# Nanobody replacements against an archaeal prefoldin beta subunit

The nanobody covers a helical surface of prefoldin subunit beta from Archaea, where leucine, isoleucine and valine side chains lie among glutamates and other polar residues. Each structure and outcome here is a computational prediction, untested by experiment.

Target sequence: MATMDKRQQFSGMVQEHQAITQQIAALQGQLSELEATVDYVKSQPEDRAIYRNAGAVLVEVDDRASLQNDLKSTIERVSLALERYVTRENEIKSAYETLAKELEGSK

Starting nanobody (VHH): QVQLVESGGGLVQPGGRLRLSCAASGFTLPILRMQWYRQSPGTERELVAAINGLVGITDYGDSVKGRFTISRDNAKTTVYLEMNSLKPEDTATYYCSAFDGSRLYWGRGTQVTVSS

Here is the predicted structure of the unmutated complex.
């Protein structure tokens, strides 16, 4: 029989891979929304009031440059997180494919 | 097929300078981040510099801040690393890396040797 450690490792890797795939999709969606938001703010007439969420209220943005810098910083953080998740996904995929072959070959 | 081709490596004296280039081709998606890593024998790869393709924000490893500058030619998908005030500790193979939102790609590397 395959060792219980290898079967437990495989099950854990499959679960982690599924969670990582969901996070990748969420981060890709968040990045797309952030990019669109940067474009929307950039396209507004300079004298147009812009508002952001602050909990239960909307607050007028008094400094568009500061808002753009905050959005760009968030885009950088999301892009980095996405890259890290994709790197981990590739590592896990390679590892569990190897382990799956070992378990298949031992049946 | 995606390719990353590094160039500009070589032998230089301490205090000298080099400019590395990385030409990217074959990408069907926008490149979100491009990076330079380096590795000396017996060590782990170390981040040297990165640039975000969407917003242009740069990041540098602590050991190269103030000496190295990463830049990108948006029209040609080429990234550069300007290396100034080079030290023997900068001797390594330098690798270009690019992330397209789905995959991380690596070049073959270019050797930089800083020696008297």
């Amino acid at each position: 029989m395959a060792t219980m450690d290898k079967r437990q490792q495989f099950s854990g890797m499959v679960q982690e891979h599924q969670a990582i795939t969901q996070q990748i999709a969420a981060l890709q969606g968040q990045l797309s929304e952030l990019e669109a938001t940067v474009d929307y703010v950039k396209s507004q007439p300079e004298d147009r009031a812009i508002y952001r969420n602050a909990g239960a209220v909307l607050v007028e943005v008094d400094d568009r440059a500061s808002l753009q810098n905050d959005l760009k910083s968030t885009i950088e953080r999301v892009s980095l997180a996405l890259e890290r998740y994709v790197t981990r996904e590739n590592e896990i995929k390679s590892a569990y494919e190897t382990l799956a072959k070992e378990l298949e070959g031992s049946k | 097929q995606v390719q990353l081709v590094e160039s500009g490596g070589g032998l230089v004296q301490p205090g000298g300078r080099l400019r590395l280039s990385c030409a990217a081709s074959g990408f069907t998606l926008p490149i979100l981040r491009m990076q330079w890593y380096r590795q000396s024998p017996g060590t782990e790869r170390e981040l040297v510099a990165a640039i975000n393709g969407l917003v242009g924000i740069t990041d540098y490893g602590d050991s190269v801040k103030g000496r190295f500058t990463i830049s990108r030619d948006n029209a040609k998908t080429t990234v550069y690393l300007e290396m100034n005030s080079l030290k023997p500790e900068d001797t390594a193979t330098y690798y270009c890396s690019a992330f397209d939102g789905s995959r991380l790609y690596w070049g073959r590397g270019t050797q930089v040797t800083v020696s008297s």

Numbering is sequential along each chain and follows no antibody scheme. In the starting model, binder CDR1 reaches target Leu31 and the stretch from Glu76 to Glu83, with binder Arg33 forming salt bridges to those glutamates. CDR2 covers target Leu31, Glu35 and residues between Lys72 and Ser79, while CDR3 meets target Gln28, Leu82, Glu83 and Val86. Each mutant is compared with the parent sequence, meaning the best design up to that point.

## 1. G101V

G101V leaves computed binding about the same, and the parent sequence stays. In CDR3, valine keeps glycine's backbone hydrogen bond to target Gln28 and adds contact with target Leu82. Binder Leu32 also reaches target Ser79, but this extra packing brings no clear benefit.

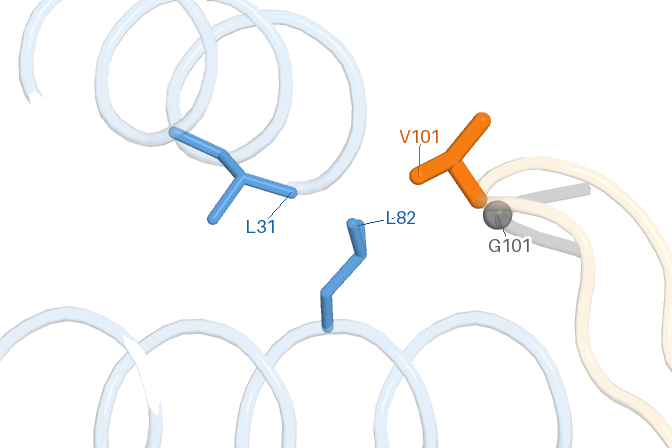
G101V is shown near target Leu31 and Leu82, with the old side chain gray, the new one orange and target residues blue. These views use one predicted model apiece and draw its polar contacts as dashes; the discussion ignores those that don't recur across predictions.

## 2. G53L

With G53L, predicted binding is much stronger, and this mutant becomes the parent sequence. Neither residue at this CDR2 position touches the target consistently. Binder Leu32 gains contact with target Ser79, but it did so in mutant 1 without benefit, so the contacts do not explain the gain. Replacing a flexible glycine may steady the loop.

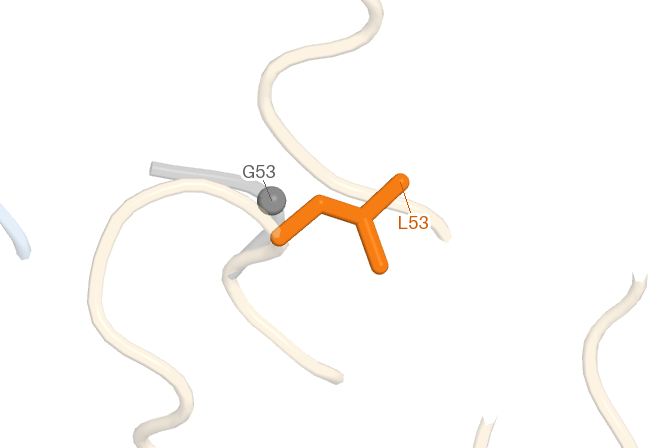
G53L is shown with no target residue close enough to be drawn.

## 3. L32S+Q35K

L32S+Q35K is strongly disfavored by the calculation and is dropped. In CDR1, serine gives up leucine's packing against target Leu31 and Ser79, while lysine turns the hydrogen bond to target Glu83 into a salt bridge. Binder Leu54 gains target Leu31, and binder Ile57 loses target Lys72. The new charge pair does not rescue the mutant, though either replacement could be responsible.

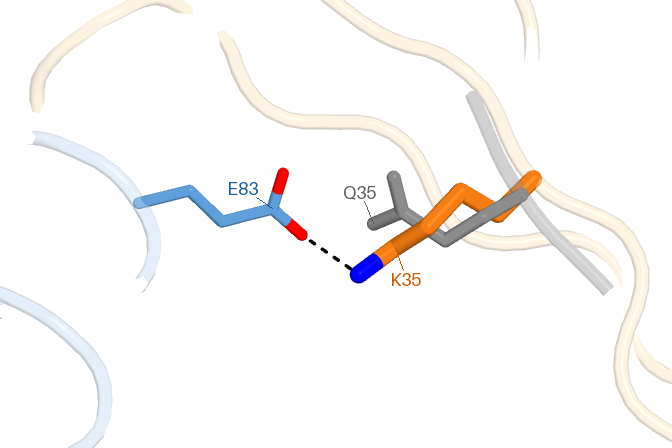
Q35K is shown beside target Glu83.

## 4. L32Y+L104R

Computed binding goes down sharply with L32Y+L104R, so neither is kept. Binder Tyr32 retains target Leu31 but trades Ser79 for Leu82. In CDR3, Arg104 forms a salt bridge with target Glu83, where leucine had packed. Binder Leu54 and Ile57 change contacts as in mutant 3. The ring may be too bulky or the arginine a poor substitute for nonpolar packing; the pair cannot distinguish these.

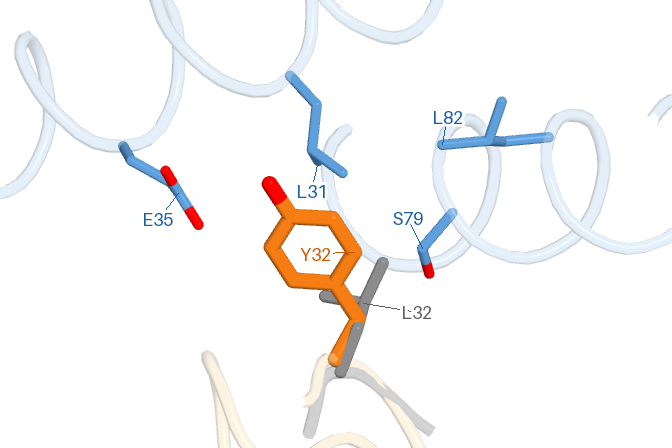
L32Y is shown with target Leu31, Glu35, Ser79 and Leu82.

## 5. L32V

L32V makes little difference to predicted binding, and leucine is retained. The shorter valine loses target Leu31 and only grazes Ser79, while binder Leu54 picks up contact with target Leu31. A smaller aliphatic residue seems tolerable here, perhaps because CDR2 compensates.

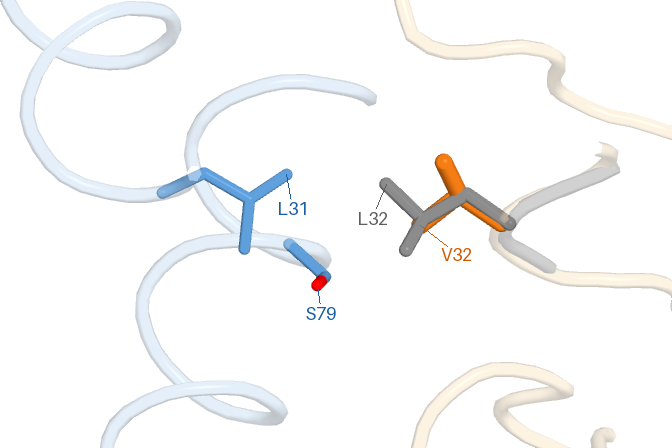
L32V is shown beside target Leu31 and Ser79.

## 6. L32W

L32W is predicted to diminish binding greatly and is set aside. The mutant cannot be placed reliably on the target, so its contacts are unknown. The indole ring is plausibly too large for the space leucine occupies between target Leu31 and Ser79.

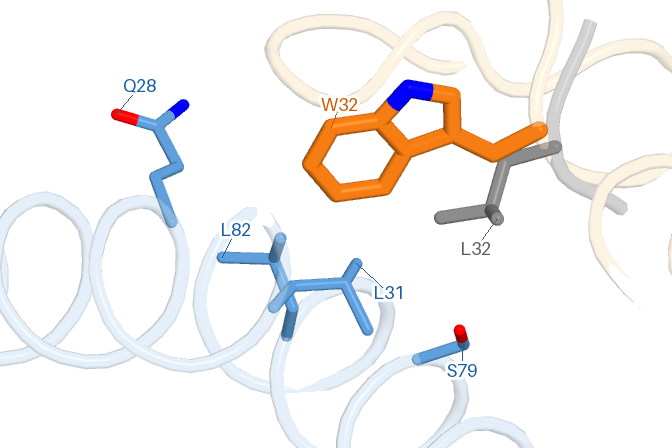
L32W is shown among target Gln28, Leu31, Ser79 and Leu82.

## 7. L54H

The calculation is roughly indifferent to L54H, leaving the parent sequence in place. In CDR2, leucine lies against target Glu35 and Ile75; histidine keeps Glu35 and hydrogen bonds to it, but loses Ile75. Binder Leu32 also loses its target contacts. The polar gain may offset the lost packing.

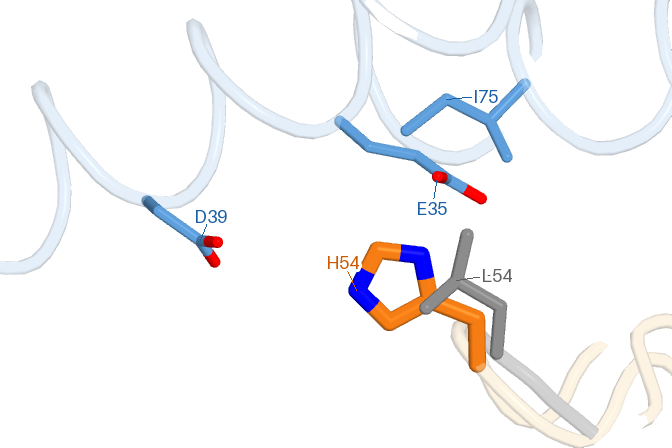
L54H is shown with target Glu35, Asp39 and Ile75.

## 8. I31L+G101R

I31L+G101R is predicted to boost binding, and both replacements enter the parent sequence. Binder position 31, in CDR1, has no persistent target contact before or after. Binder Arg101 keeps the backbone hydrogen bond to target Gln28, lies along target Leu31 and forms a salt bridge with target Glu35. A long chain with a charged tip suits this nonpolar patch and its acidic neighbor, making arginine the likelier contributor, although the pair does not isolate it.

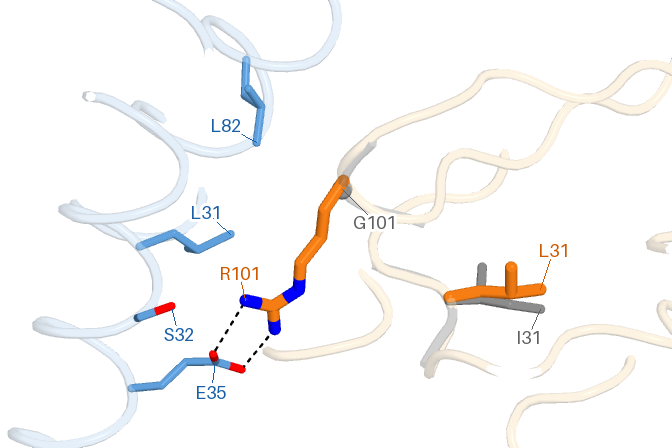
G101R and I31L are shown with target Leu31, Ser32, Glu35 and Leu82.

## 9. R101L

Predicted binding is weaker with R101L, so arginine stays. Leucine preserves the backbone hydrogen bond to target Gln28 but loses the packing on target Leu31 and the salt bridge to Glu35. This single replacement supports a real role for the arginine side chain in the model, probably through its reach and charge.

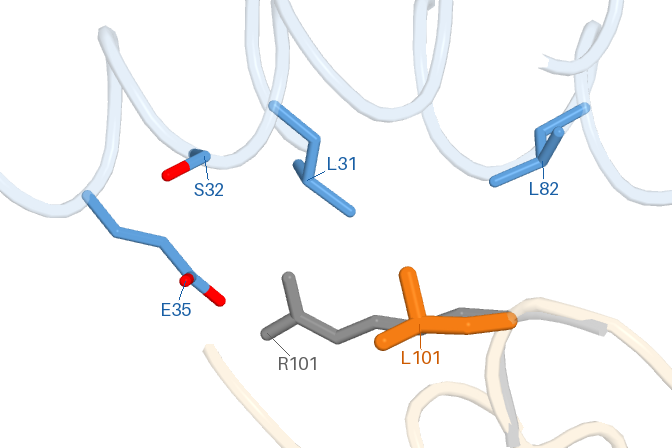
R101L is shown with target Leu31, Ser32, Glu35 and Leu82.

## 10. L54Y

Computed binding holds about level with L54Y, which is not adopted. Tyrosine keeps leucine's contacts with target Glu35 and Ile75 and adds a hydrogen bond to the Glu35 backbone. As with histidine, the position accommodates a polar ring without clearly profiting from it.

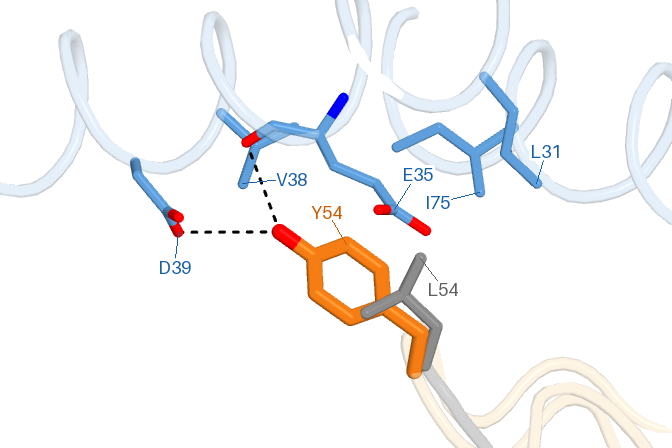
L54Y is shown among target Leu31, Glu35, Val38, Asp39 and Ile75.

## 11. L104E

L104E sends computed binding steeply down and is discarded. In the parent sequence, binder Leu104 rests against target Glu83 and Thr87; the mutant yields no dependable binding pose. A carboxylate beside target Glu83 would likely be repelled, as well as sacrificing leucine's nonpolar contact.

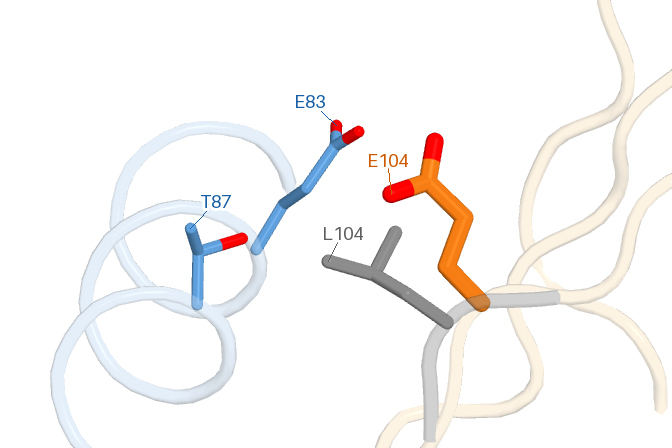
L104E is shown beside target Glu83 and Thr87.

## 12. R101L+S102Y

The calculation disfavors R101L+S102Y, and the parent sequence stands. Binder Leu101 keeps its backbone bond and packs against target Gln28 and Leu82, but gives up Leu31 and Glu35. Next door in CDR3, tyrosine loses serine's hydrogen bond to target Gln28 and only brushes Gln28 and Val86. R101L is already unfavorable alone, so tyrosine offers no rescue and its own cost is unclear.

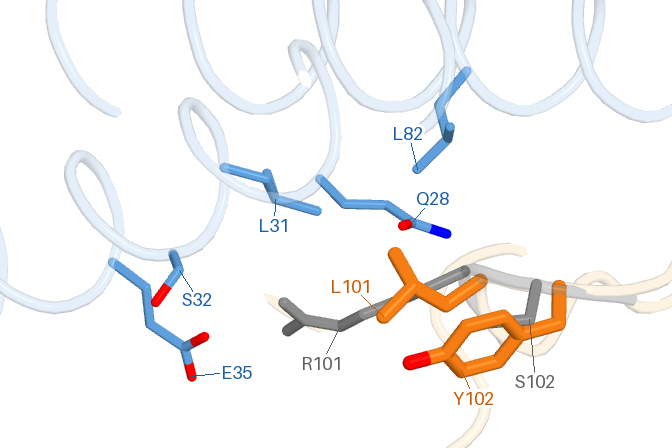
R101L and S102Y are shown with target Gln28, Leu31, Ser32, Glu35 and Leu82.

## 13. F99H

F99H makes predicted binding much weaker and is not kept. Binder Phe99, in CDR3, sits against target Leu82, Glu83 and Val86, whereas the histidine mutant has no trustworthy placement. A smaller, more polar ring probably matches this largely nonpolar patch poorly.

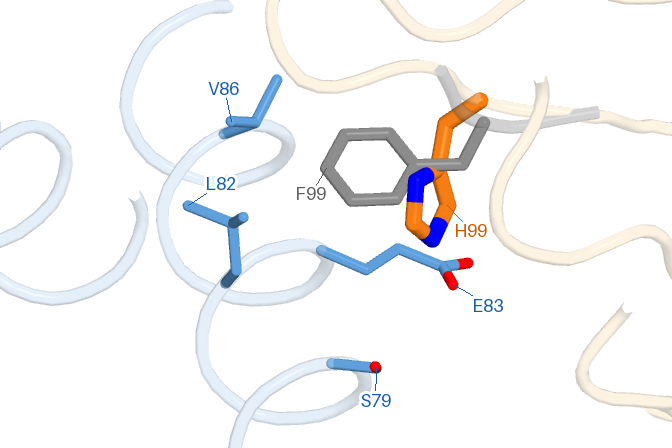
F99H is laid onto the parent sequence's pose, with target Ser79, Leu82, Glu83 and Val86.

## 14. R101K+R103Y

Computed binding goes down with R101K+R103Y, so both arginines remain. Binder Lys101 reproduces arginine's contacts with target Gln28, Leu31 and Glu35, including the salt bridge. At CDR3 position 103, arginine only skims target Val86, and tyrosine skims Val86 and Asn90. These similar contacts do not explain the decline, which could come from either replacement.

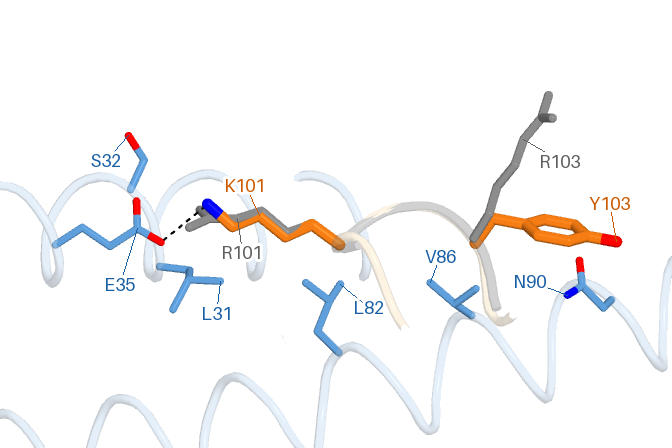
R101K and R103Y are shown with target Leu31, Ser32, Glu35, Leu82, Val86 and Asn90.

## 15. L32Q+R101M

L32Q+R101M is heavily disfavored by the calculation and goes no further. Binder Gln32 keeps target Leu31, loses Ser79 and hydrogen bonds to target Glu35. Binder Met101 retains the backbone bond and packs against target Gln28, Leu31 and Leu82, but cannot form the salt bridge. Binder Leu54 also loses target Ile75. Added polarity at 32 and lost charge at 101 may both contribute.

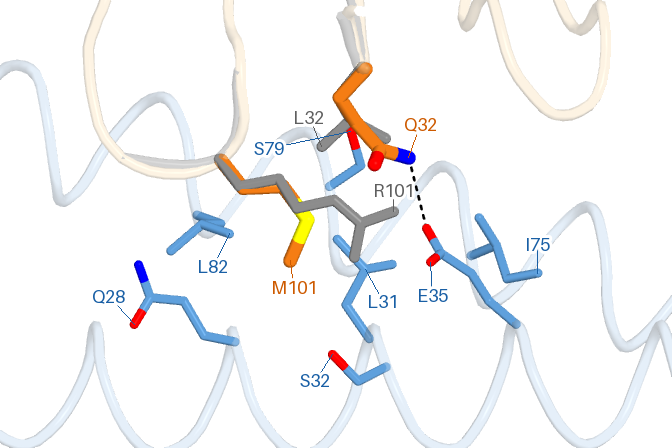
R101M and L32Q are shown with target Gln28, Leu31, Ser32, Glu35, Ile75, Ser79 and Leu82.

## 16. N52K+F99M

Predicted binding is far weaker for N52K+F99M, and the parent sequence is unchanged. No reliable pose emerges. The pair removes the CDR2 asparagine that hydrogen bonds to target Glu76 and Ser79, along with the ring that covers target Leu82, Glu83 and Val86. Either loss could unsettle the interface.

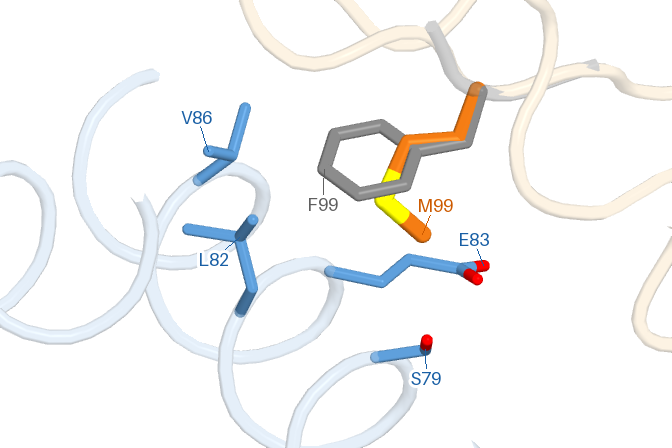
F99M is laid onto the parent sequence's pose, with target Ser79, Leu82, Glu83 and Val86.

## 17. F99I

F99I is predicted to diminish binding severely, so phenylalanine stays. The mutant's position on the target is again uncertain. Isoleucine is nonpolar, but branched and shorter. Taken with histidine, this suggests that the patch at target Leu82 and Val86 needs phenylalanine's broad, flat shape as well as its hydrophobicity.

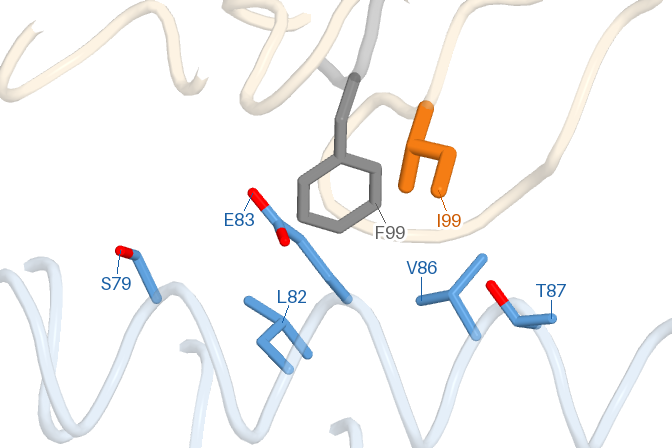
F99I is shown with target Ser79, Leu82, Glu83, Val86 and Thr87.

## 18. L53G+R101G

With L53G+R101G, computed binding goes down a long way, and the mutant is dropped. Binder position 53 still has no lasting target contact. Binder Gly101 keeps only the backbone bond to target Gln28, losing Leu31 and Glu35, and the pose shifts. This mutant is the starting design plus I31L, so that replacement cannot sustain the earlier gains alone.

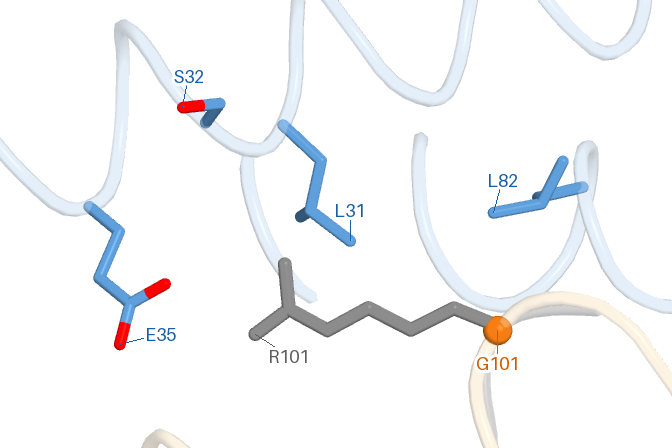
R101G is shown with target Leu31, Ser32, Glu35 and Leu82.

## 19. I57R+F99Y

I57R+F99Y is strongly disfavored by the calculation and is not carried forward. The mutant has no well-defined pose. In the parent sequence, CDR2 Ile57 lies against target Lys72 and Glu76, so arginine would face both like and opposite charges. Tyrosine would bring a hydroxyl toward target Leu82, Glu83 and Val86. Either change might be the cause.

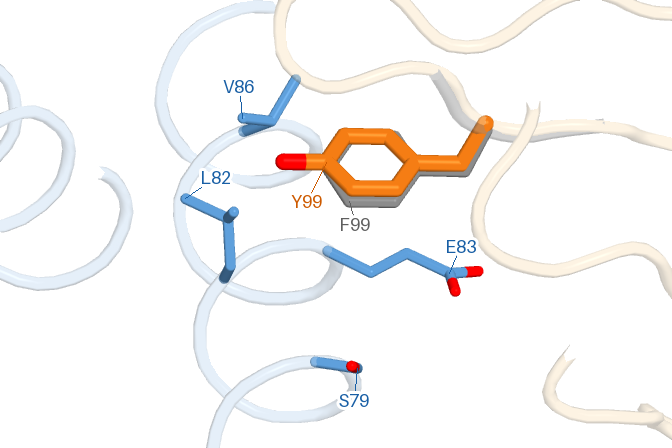
F99Y is laid onto the parent sequence's pose, with target Ser79, Leu82, Glu83 and Val86.

## The best design and what the target favors

The best design is mutant 8, carrying I31L+G53L+G101R. Its predicted binding is much stronger than that of the starting design, with moderate confidence in the modelled interface.

Final sequence: QVQLVESGGGLVQPGGRLRLSCAASGFTLPLLRMQWYRQSPGTERELVAAINLLVGITDYGDSVKGRFTISRDNAKTTVYLEMNSLKPEDTATYYCSAFDRSRLYWGRGTQVTVSS

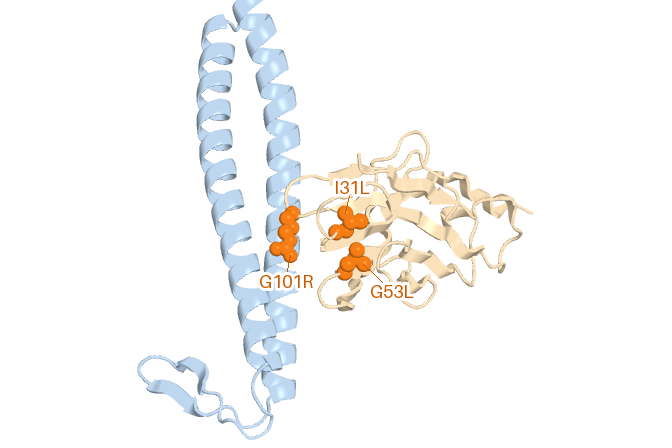
The whole final complex shows the target in pale blue and the binder in pale orange, with side chains that differ from the start as orange spheres.

The predictions favor nonpolar packing supported by well-placed charges. In the binder's CDR3, they favor phenylalanine at 99 over target Leu82 and Val86, arginine at 101 reaching across target Leu31 to Glu35, and leucine at 104 against target Glu83 and Thr87. Binder position 32 suits a modest aliphatic residue, leucine or valine. Leucine at 53 is strongly preferred to glycine despite making no steady contact, while 54 accepts leucine, histidine or tyrosine.

Binder Arg33, Gln35 and Asn52 supply polar contacts along target Glu76, Ser79 and Glu83. Binder Val55 and Ile57 cover target Lys72 and its neighbors, and binder Ser102 bonds to target Gln28. None of these was varied alone, so their importance is inferred mainly from the structure.

The predictions argue against tryptophan at binder position 32, glutamate at 104, leucine in place of Arg101, and replacing Phe99. They also give little reason to add a polar contact for its own sake: new salt bridges to target Glu83 appear only in strongly disfavored pairs, and new hydrogen bonds from binder position 54 bring no clear gain.